# Fitting a minibinder to the strands and helices of an oxidoreductase

A protein backbone needs hydrogen-bond partners, while nonpolar side chains need shelter from water. This site on a Pseudomonadota oxidoreductase poses both problems at once, with a strand flanked by helices and loops.

Target sequence: MRLSRAYMPGMKERNWGRVLFIASESALNIPVEMVDYGVSKTAMLGLARGLAKLMAGTNVTVNSVLPGPTLSEGVEDMLKAQNPGSTRPVAELAAEFVQKHRPSNILRRMATVDEVANLVAYAASPLSSATTGAALRVDGGTVDTI

Starting 65-residue minibinder: MSFVEFVIPVIPSKDGKKVEVIVIPDKSDEEYKKLPSLSFFSKKDRERIEQKVLDFSEEVIKLLQ

Predicted starting complex, target first:
């Protein structure tokens, strides 16, 4: 957080910049087993919104990106540890995990890192000039509200 | 409280033909492994995201020229 603020004066001076906070869908749908984590993620969404307001009238945009279950390297390691000796594809284990533990997930599977990266790339590019102060979900529909 | 997965400031390059992307993780990978997150992004994952941002923004800038 503090380091991103170090870059924002330069963005404002140049009248262009993008700031993305990679958070989690748990900021909107706080898991009962992770209340402190979820509340803290919610607070970050508010901070990102406040920073967007500080850039009012400029071409600097500030957004949060909220991934859900994502088959990242760390999650893959966790799934393998939970299924020792399994020869099943990790993506199959991941889909079953999501269906069991995140039944609200519409895709019924984990996103890939590339799928998350697609939203991040849009939000970081010149194309996203009207997107600011937002909490952008890429969570396979895991958050169970609008 | 300090648990943002990472922050990505993006600024234009000097020649304006691409972007400079800075990826700032809030915690070490070791610290992140201890958190109950289904969206934990290791350094390798963050590098994949960074590369897509760089490649896509360069393509967009070329299209807008």
């Amino acid at each position: 957080m503090r380091l991103s603020r170090a870059y924002m004066p330069g963005m404002k001076e140049r009248n262009w910049g993008r700031v993305l906070f990679i958070a989690s869908e748990s900021a909107l749908n706080i898991p009962v087993e992770m209340v402190d984590y979820g509340v803290s993620k919610t607070a970050m969404l508010g901070l990102a919104r406040g920073l967007a307001k500080l850039m009012a009238g400029t071409n600097v945009t500030v957004n949060s990106v909220l991934p859900g279950p994502t088959l990242s390297e760390g999650v893959e390691d966790m799934l393998k540890a939970q299924n020792p000796g399994s020869t099943r594809p990790v993506a199959e284990l991941a889909a079953e995990f999501v269906q069991k533990h995140r039944p609200s997930n519409i895709l019924r599977r984990m996103a890939t890192v590339d799928e998350v990266a697609n939203l991040v790339a849009y939000a970081a590019s010149p194309l996203s000039s009207a997107t600011t102060g937002a909490a952008l979900r890429v969570d396979g529909g895991t958050v169970d509200t609008i | 409280m300090s648990f943002v997965e990472f922050v990505i400031p993006v600024i234009p390059s000097k020649d304006g033909k691409k972007v400079e992307v800075i990826v700032i993780p809030d915690k070490s990978d070791e610290e992140y492994k201890k958190l109950p997150s289904l969206s934990f992004f290791s350094k390798k994952d963050r590098e994949r995201i960074e590369q897509k941002v760089l490649d896509f923004s360069e393509e967009v800038i070329k299209l807008l020229q």

All structures and effects here come from computation, not experiment. Each candidate makes one replacement in the parent sequence, the best binder so far, and only improvements carry forward.

## Glutamine in place of Glu5

In the binder's first strand, Glu5 pairs backbones with target Ile22 and forms a salt bridge with target Lys41. Does the glutamine variant hold on more tightly?

Result: Seemingly yes, by prediction, and it becomes the parent sequence. Gln5 trades the salt bridge for contact with target Ser24 and a hydrogen bond to target Ala23's backbone. New hydrogen bonds from binder Pro36 and Ser37 may also contribute in this setting.

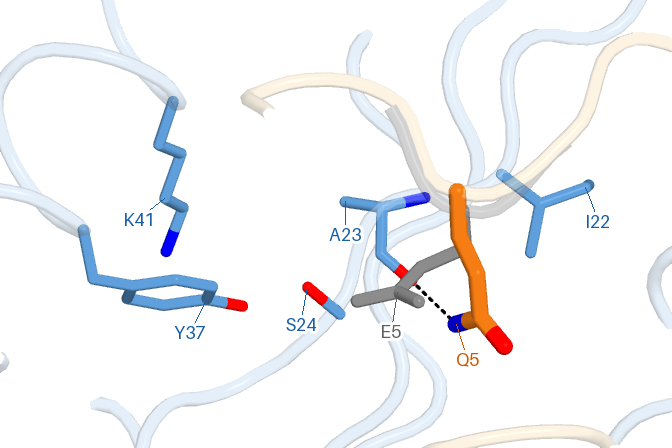
Binder Glu5 (gray) becomes glutamine (orange) near target Ile22, Ala23, Ser24 and Lys41 (blue). Dashes in these pictures mark polar contacts in a single prediction; the text counts only contacts that most of the models share.

## Methionine in place of Val53

Val53, in the binder's second helix, rests against target Val120, Ala121 and Ala124. Is there any binding benefit from methionine?

Result: No predicted benefit, no harm. Methionine covers the same nonpolar patch.

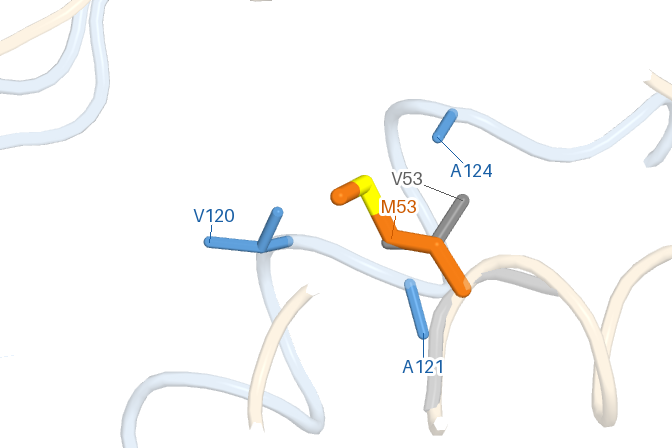
Methionine replaces Val53 beside target Val120, Ala121 and Ala124.

## Isoleucine in place of Leu38

The binder's loop residue Leu38 nestles among target Ala27, Pro69, Phe97 and Arg102. Should isoleucine be avoided?

Result: Not necessarily; it is predicted to be neutral. The isomer preserves those contacts and the backbone bonds to target Glu25 and Thr70.

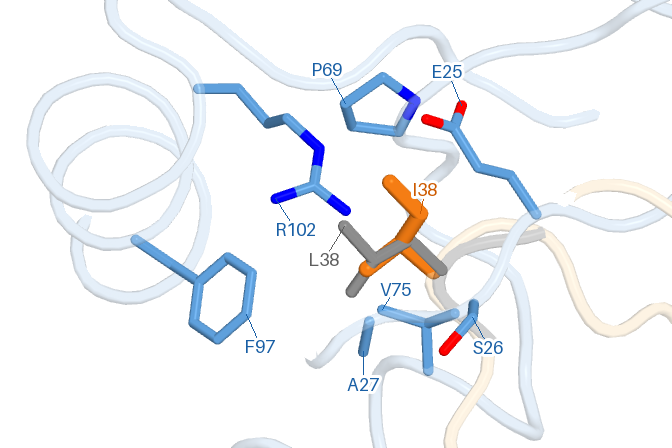
Isoleucine replaces Leu38 near target Ala27, Pro69 and Phe97.

## Serine in place of Pro12

Binder Pro12 lies against target Arg14 and Trp16. Should serine go into an affinity-maturation round?

Result: No; predicted binding falls sharply. Serine finds no steady contact and the binder shifts, suggesting that proline's ring anchors this end of the first strand.

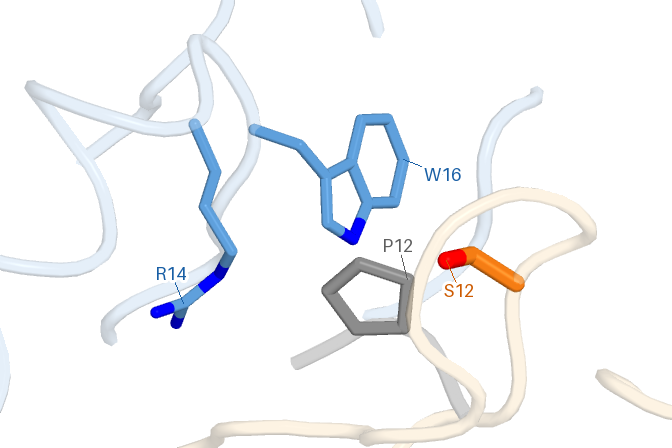
Serine replaces Pro12 near target Arg14 and Trp16.

## Asparagine in place of Ser57

Ser57, on the binder's second helix, grazes target Ala124, Ser125 and Pro126. Would swapping in asparagine be an upgrade?

Result: No, more of a wash in the prediction. Asparagine hydrogen-bonds to target Ala124's backbone, perhaps merely replacing a bond to water.

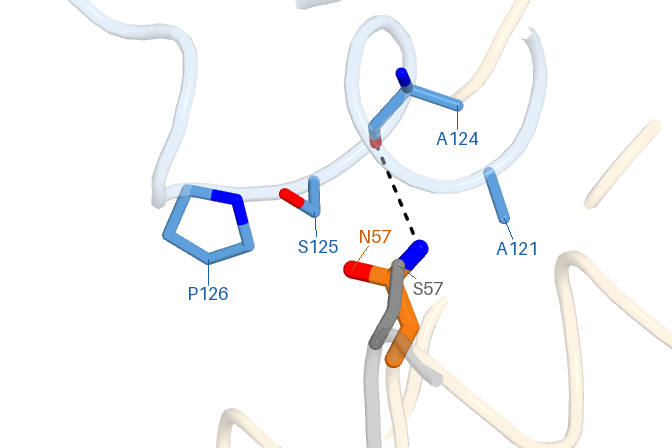
Asparagine replaces Ser57 near target Ala124, Ser125 and Pro126.

## Threonine in place of Ile8

Binder Ile8 pairs its strand backbone with target Leu20 and leans on target Ile22. Does the threonine variant hold tighter?

Result: Seemingly not; its predicted grip loosens greatly. Threonine loses both interactions and only brushes target Arg18. Both side chains are branched, so nonpolar bulk probably makes the difference.

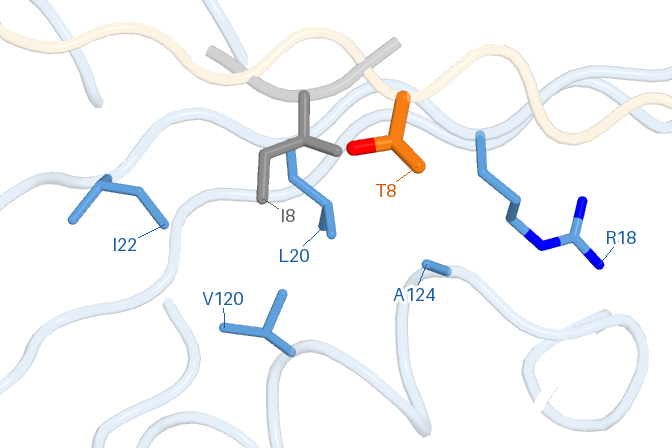
Threonine replaces Ile8 near target Arg18, Leu20 and Ile22.

## Tyrosine in place of Leu64

Near the binder's C-terminus, Leu64 just reaches target Pro126. Any binding benefit from tyrosine?

Result: Neither benefit nor harm is predicted. Tyrosine only skims target Leu127, consistent with a peripheral position.

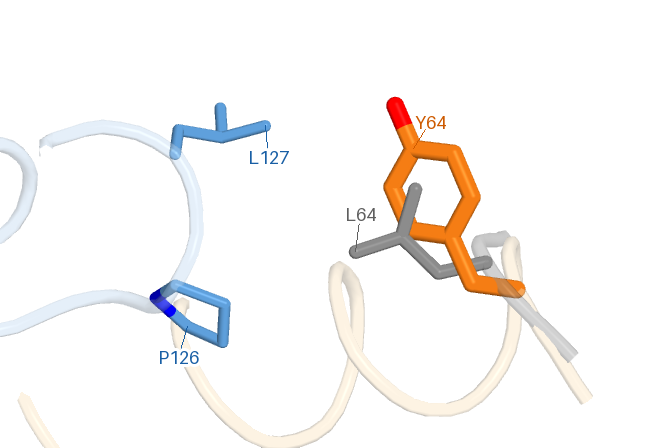
Tyrosine replaces Leu64 near target Pro126 and Leu127.

## Tryptophan in place of Ile49

From the binder's second helix, Ile49 fits against target Val113, Ala117 and Val120. Should tryptophan be avoided?

Result: Yes, predicted binding drops steeply. The ring keeps target Ala117 and reaches target Ile22 but leaves both valines, and binder Gln5 loses its backbone pairing. Tryptophan is probably too bulky here.

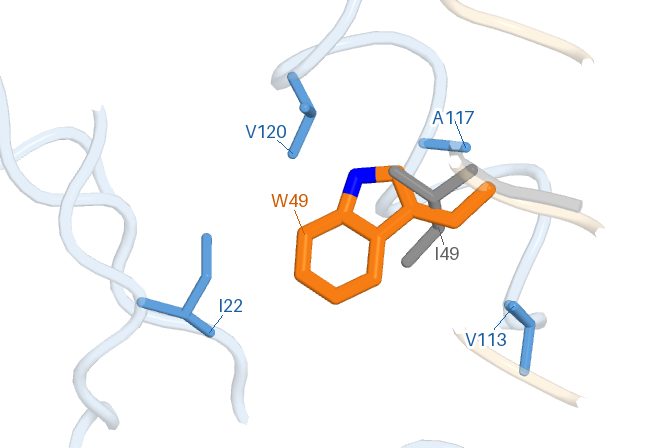
Tryptophan replaces Ile49 among target Ile22, Val113, Ala117 and Val120.

## Phenylalanine in place of Leu38

Besides its side-chain packing, binder Leu38 ties its backbone to target Glu25 and Thr70. Does phenylalanine belong in affinity maturation?

Result: No; it undermines modelled binding. The ring meets target Met34, but target Ala27, Pro69 and the Glu25 bond are lost, suggesting that it unseats the loop.

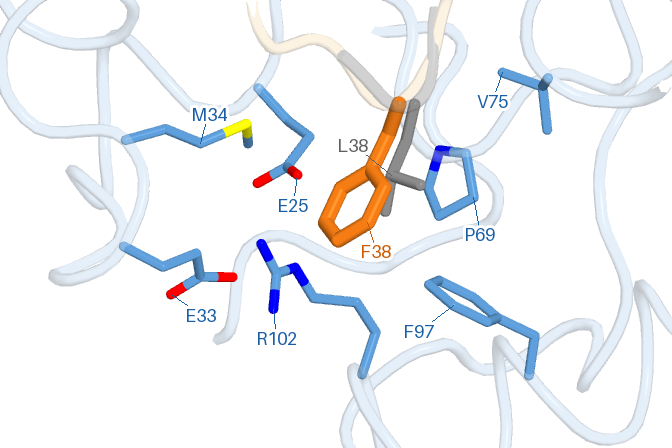
Phenylalanine replaces Leu38 near target Glu25, Met34 and Phe97.

## Serine in place of Val7

Val7, midway along the binder's first strand, presses on target Phe21. Suppose someone swaps in serine: is that an upgrade?

Result: No, a large predicted downgrade. No reliable bound arrangement emerges. A small polar group is probably poor cover for the aromatic ring, and serine favors strands less than valine does.

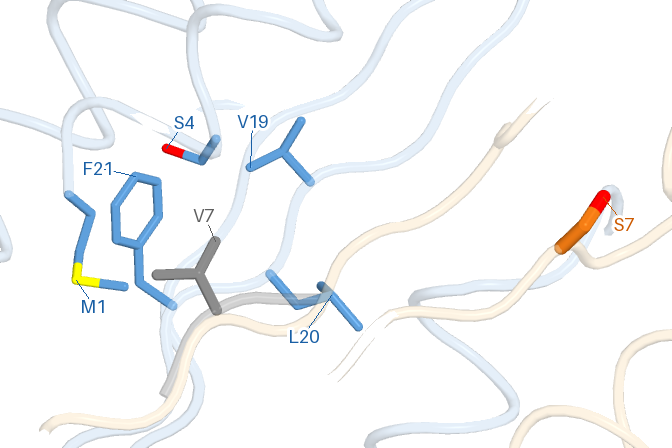
Serine replaces Val7 near target Phe21, overlaid on the parent's pose.

## Tyrosine in place of Phe6

Binder Phe6 both pairs backbones with target Ile22 and packs against it. Does the tyrosine variant grip more firmly?

Result: Seemingly not; its modelled grip is far looser. Tyrosine keeps those contacts, but binder Val4 leaves target Met44 and binder Gln5 loses its pairing. The local contacts do not explain why a hydroxyl is so disruptive.

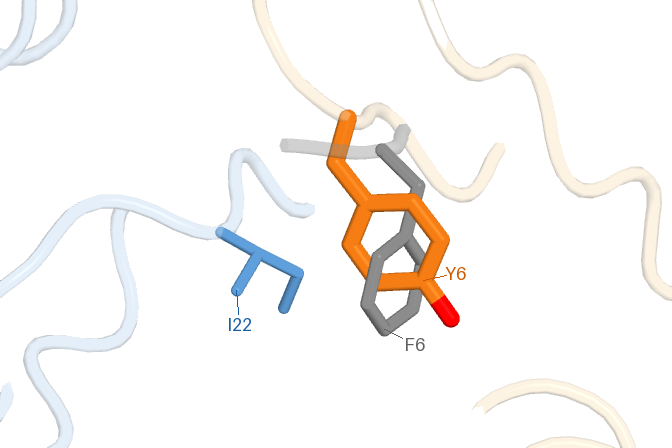
Tyrosine replaces Phe6 beside target Ile22.

## Alanine in place of Ile11

Further along the binder's strand, Ile11 touches target Met11. Does alanine bring any benefit?

Result: None; it is a severe predicted liability. The binder can no longer be placed with confidence, perhaps because a methyl group is too short to maintain the nonpolar contact.

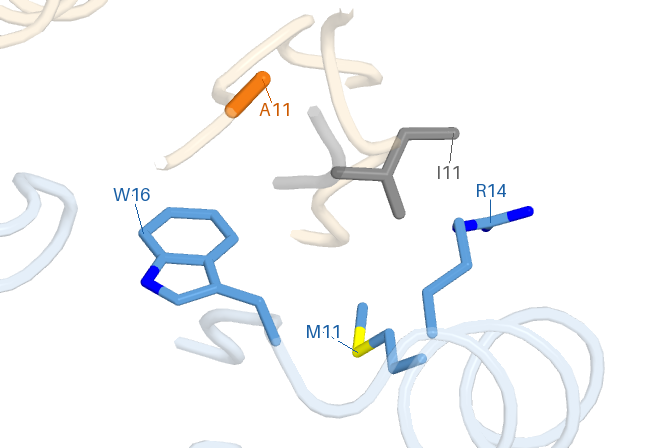
Alanine replaces Ile11 near target Met11, overlaid on the parent's pose.

## Tyrosine in place of Pro9

Pro9 sits within the binder's first strand, against target Tyr7. Should tyrosine be avoided here?

Result: No, it boosts predicted binding and joins Gln5 in the parent sequence. Tyrosine contacts target Leu3, Ser4, Tyr7, Met11 and Val19, and hydrogen-bonds to that serine's backbone. The gain could reflect this packing or simply the removal of proline, which fits poorly mid-strand.

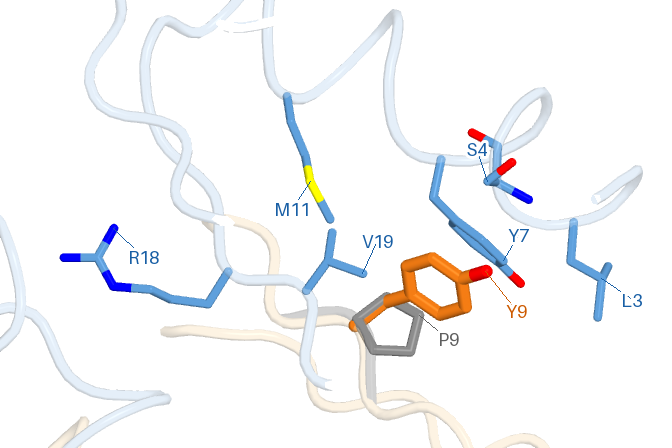
Tyrosine replaces Pro9 among target Leu3, Ser4, Tyr7 and Met11.

## Histidine in place of Phe3

Early in the strand, binder Phe3 lies against target Ser24 and Tyr37. Should histidine go into affinity maturation?

Result: Optional; predicted binding seems unaffected. The packing disappears but the backbone bond to target Ser24 survives, so the phenyl ring appears dispensable.

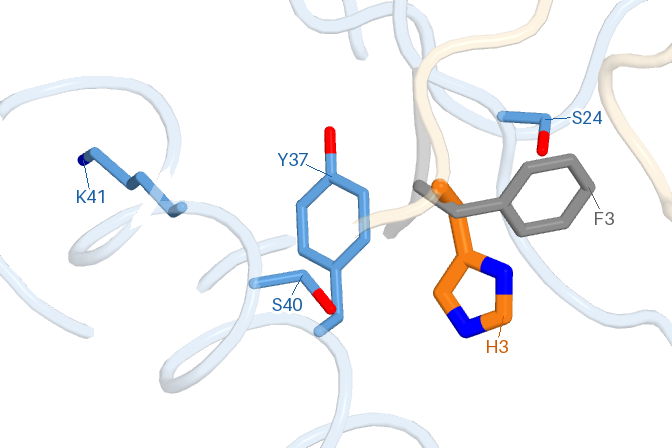
Histidine replaces Phe3 near target Ser24 and Tyr37.

## Tyrosine in place of Val4

The next binder residue, Val4, contacts target Phe21 and Met44. Would tyrosine be an upgrade?

Result: No, a predicted wash. Tyrosine keeps both partners, although binder Phe3 loses its backbone bond to target Ser24.

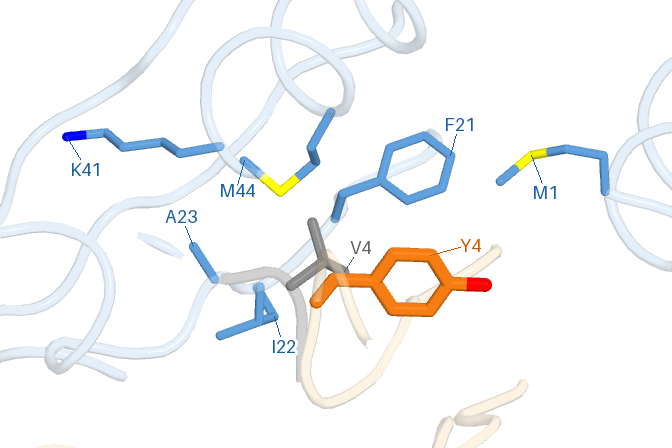
Tyrosine replaces Val4 beside target Phe21 and Met44.

## Serine in place of Tyr9

Binder Tyr9 spreads across the target's first helix and Val19. Does the serine variant hold on more tightly?

Result: Seemingly not; its predicted grip stays similar, although serine makes only glancing contacts. Tyrosine's earlier gain may therefore owe more to losing proline than to adding a ring. The parent sequence keeps Tyr9.

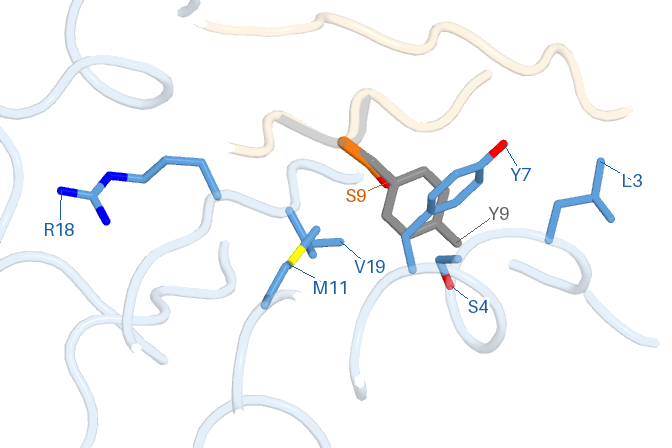
Serine replaces Tyr9 near target Ser4, Met11 and Val19.

## Phenylalanine in place of Ile22

The binder's own Ile22, in its second strand, touches target Tyr7. Any benefit from phenylalanine?

Result: No benefit and no harm, by prediction. The ring meets the same tyrosine, so either nonpolar side chain seems adequate.

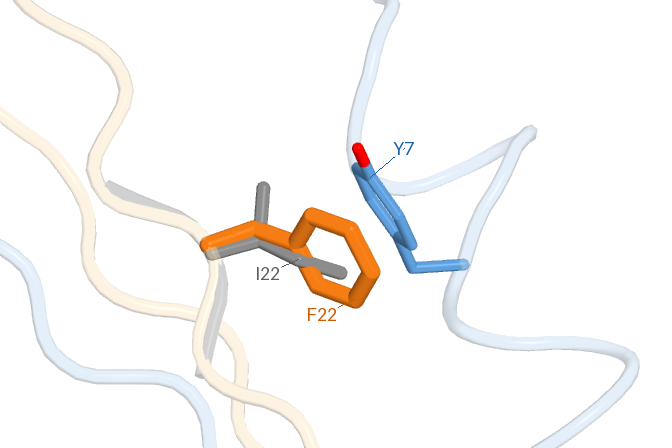
Phenylalanine replaces binder Ile22 beside target Tyr7.

## Isoleucine in place of Ser42

In the binder's loop, Ser42 hydrogen-bonds to target Glu73. Should isoleucine be avoided?

Result: Yes, computed binding plunges. Isoleucine has no lasting target contact and the binder moves, plausibly because the hydroxyl that tethers the loop is gone.

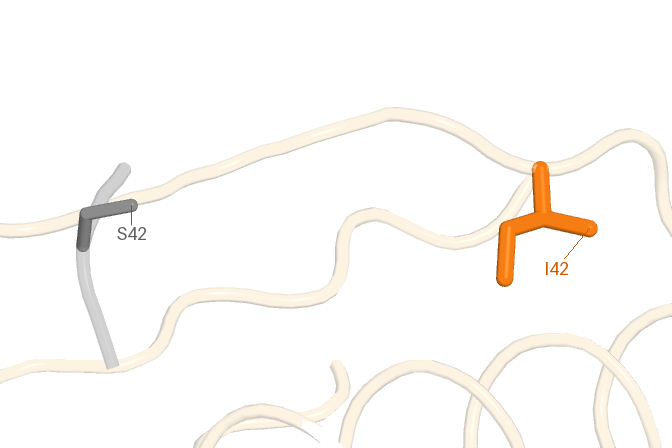
Isoleucine replaces Ser42, with the parent overlaid on the new pose and no target residue close enough to draw.

## Glutamate in place of Gln5

Binder Gln5 runs alongside target Ile22, Ala23 and Ser24. Should a return to glutamate go into affinity maturation?

Result: Optional; modelled binding is about the same, and Gln5 stays. Glutamate retains only the backbone pairing with target Ile22. Glutamine's advantage may depend on context, since binder Tyr9 is now present, but the contacts do not settle why.

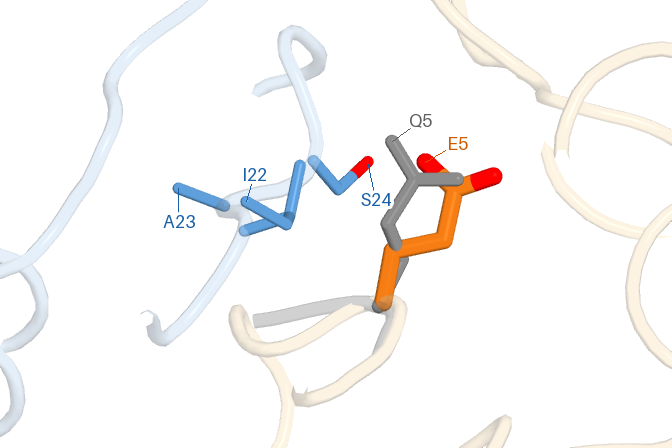
Glutamate replaces Gln5 near target Ile22, Ala23 and Ser24.

## What this target wants from a binder

The best design carries glutamine in place of Glu5 and tyrosine in place of Pro9. Its interface is confidently modelled, and its predicted binding is far better than the starting design's.

Final sequence: MSFVQFVIYVIPSKDGKKVEVIVIPDKSDEEYKKLPSLSFFSKKDRERIEQKVLDFSEEVIKLLQ

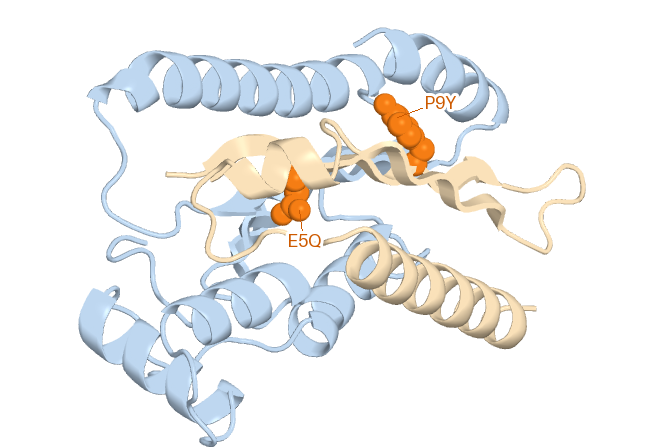
The final complex shows the target in pale blue, the binder in pale orange and the changed side chains as orange spheres.

The predictions favor a binder strand that pairs with the target backbone from Arg18 to Ser24 and carries nonpolar side chains at binder Phe6, Val7, Ile8, Ile11 and Pro12. Smaller or more polar replacements there fare badly, even a single added hydroxyl. Proline suits binder position 12 but seems best avoided at 9, where tyrosine and serine perform alike.

In the binder's loop, they favor leucine or isoleucine over phenylalanine at 38, and hydrogen-bonding serine over isoleucine at 42. In its helix, position 49 prefers compact isoleucine to tryptophan. Binder positions 3, 4, 22, 53, 57 and 64 tolerate the replacements tried, without gain. Overall, the predictions favor protecting the strand pairing and its nonpolar packing over simply adding contacts.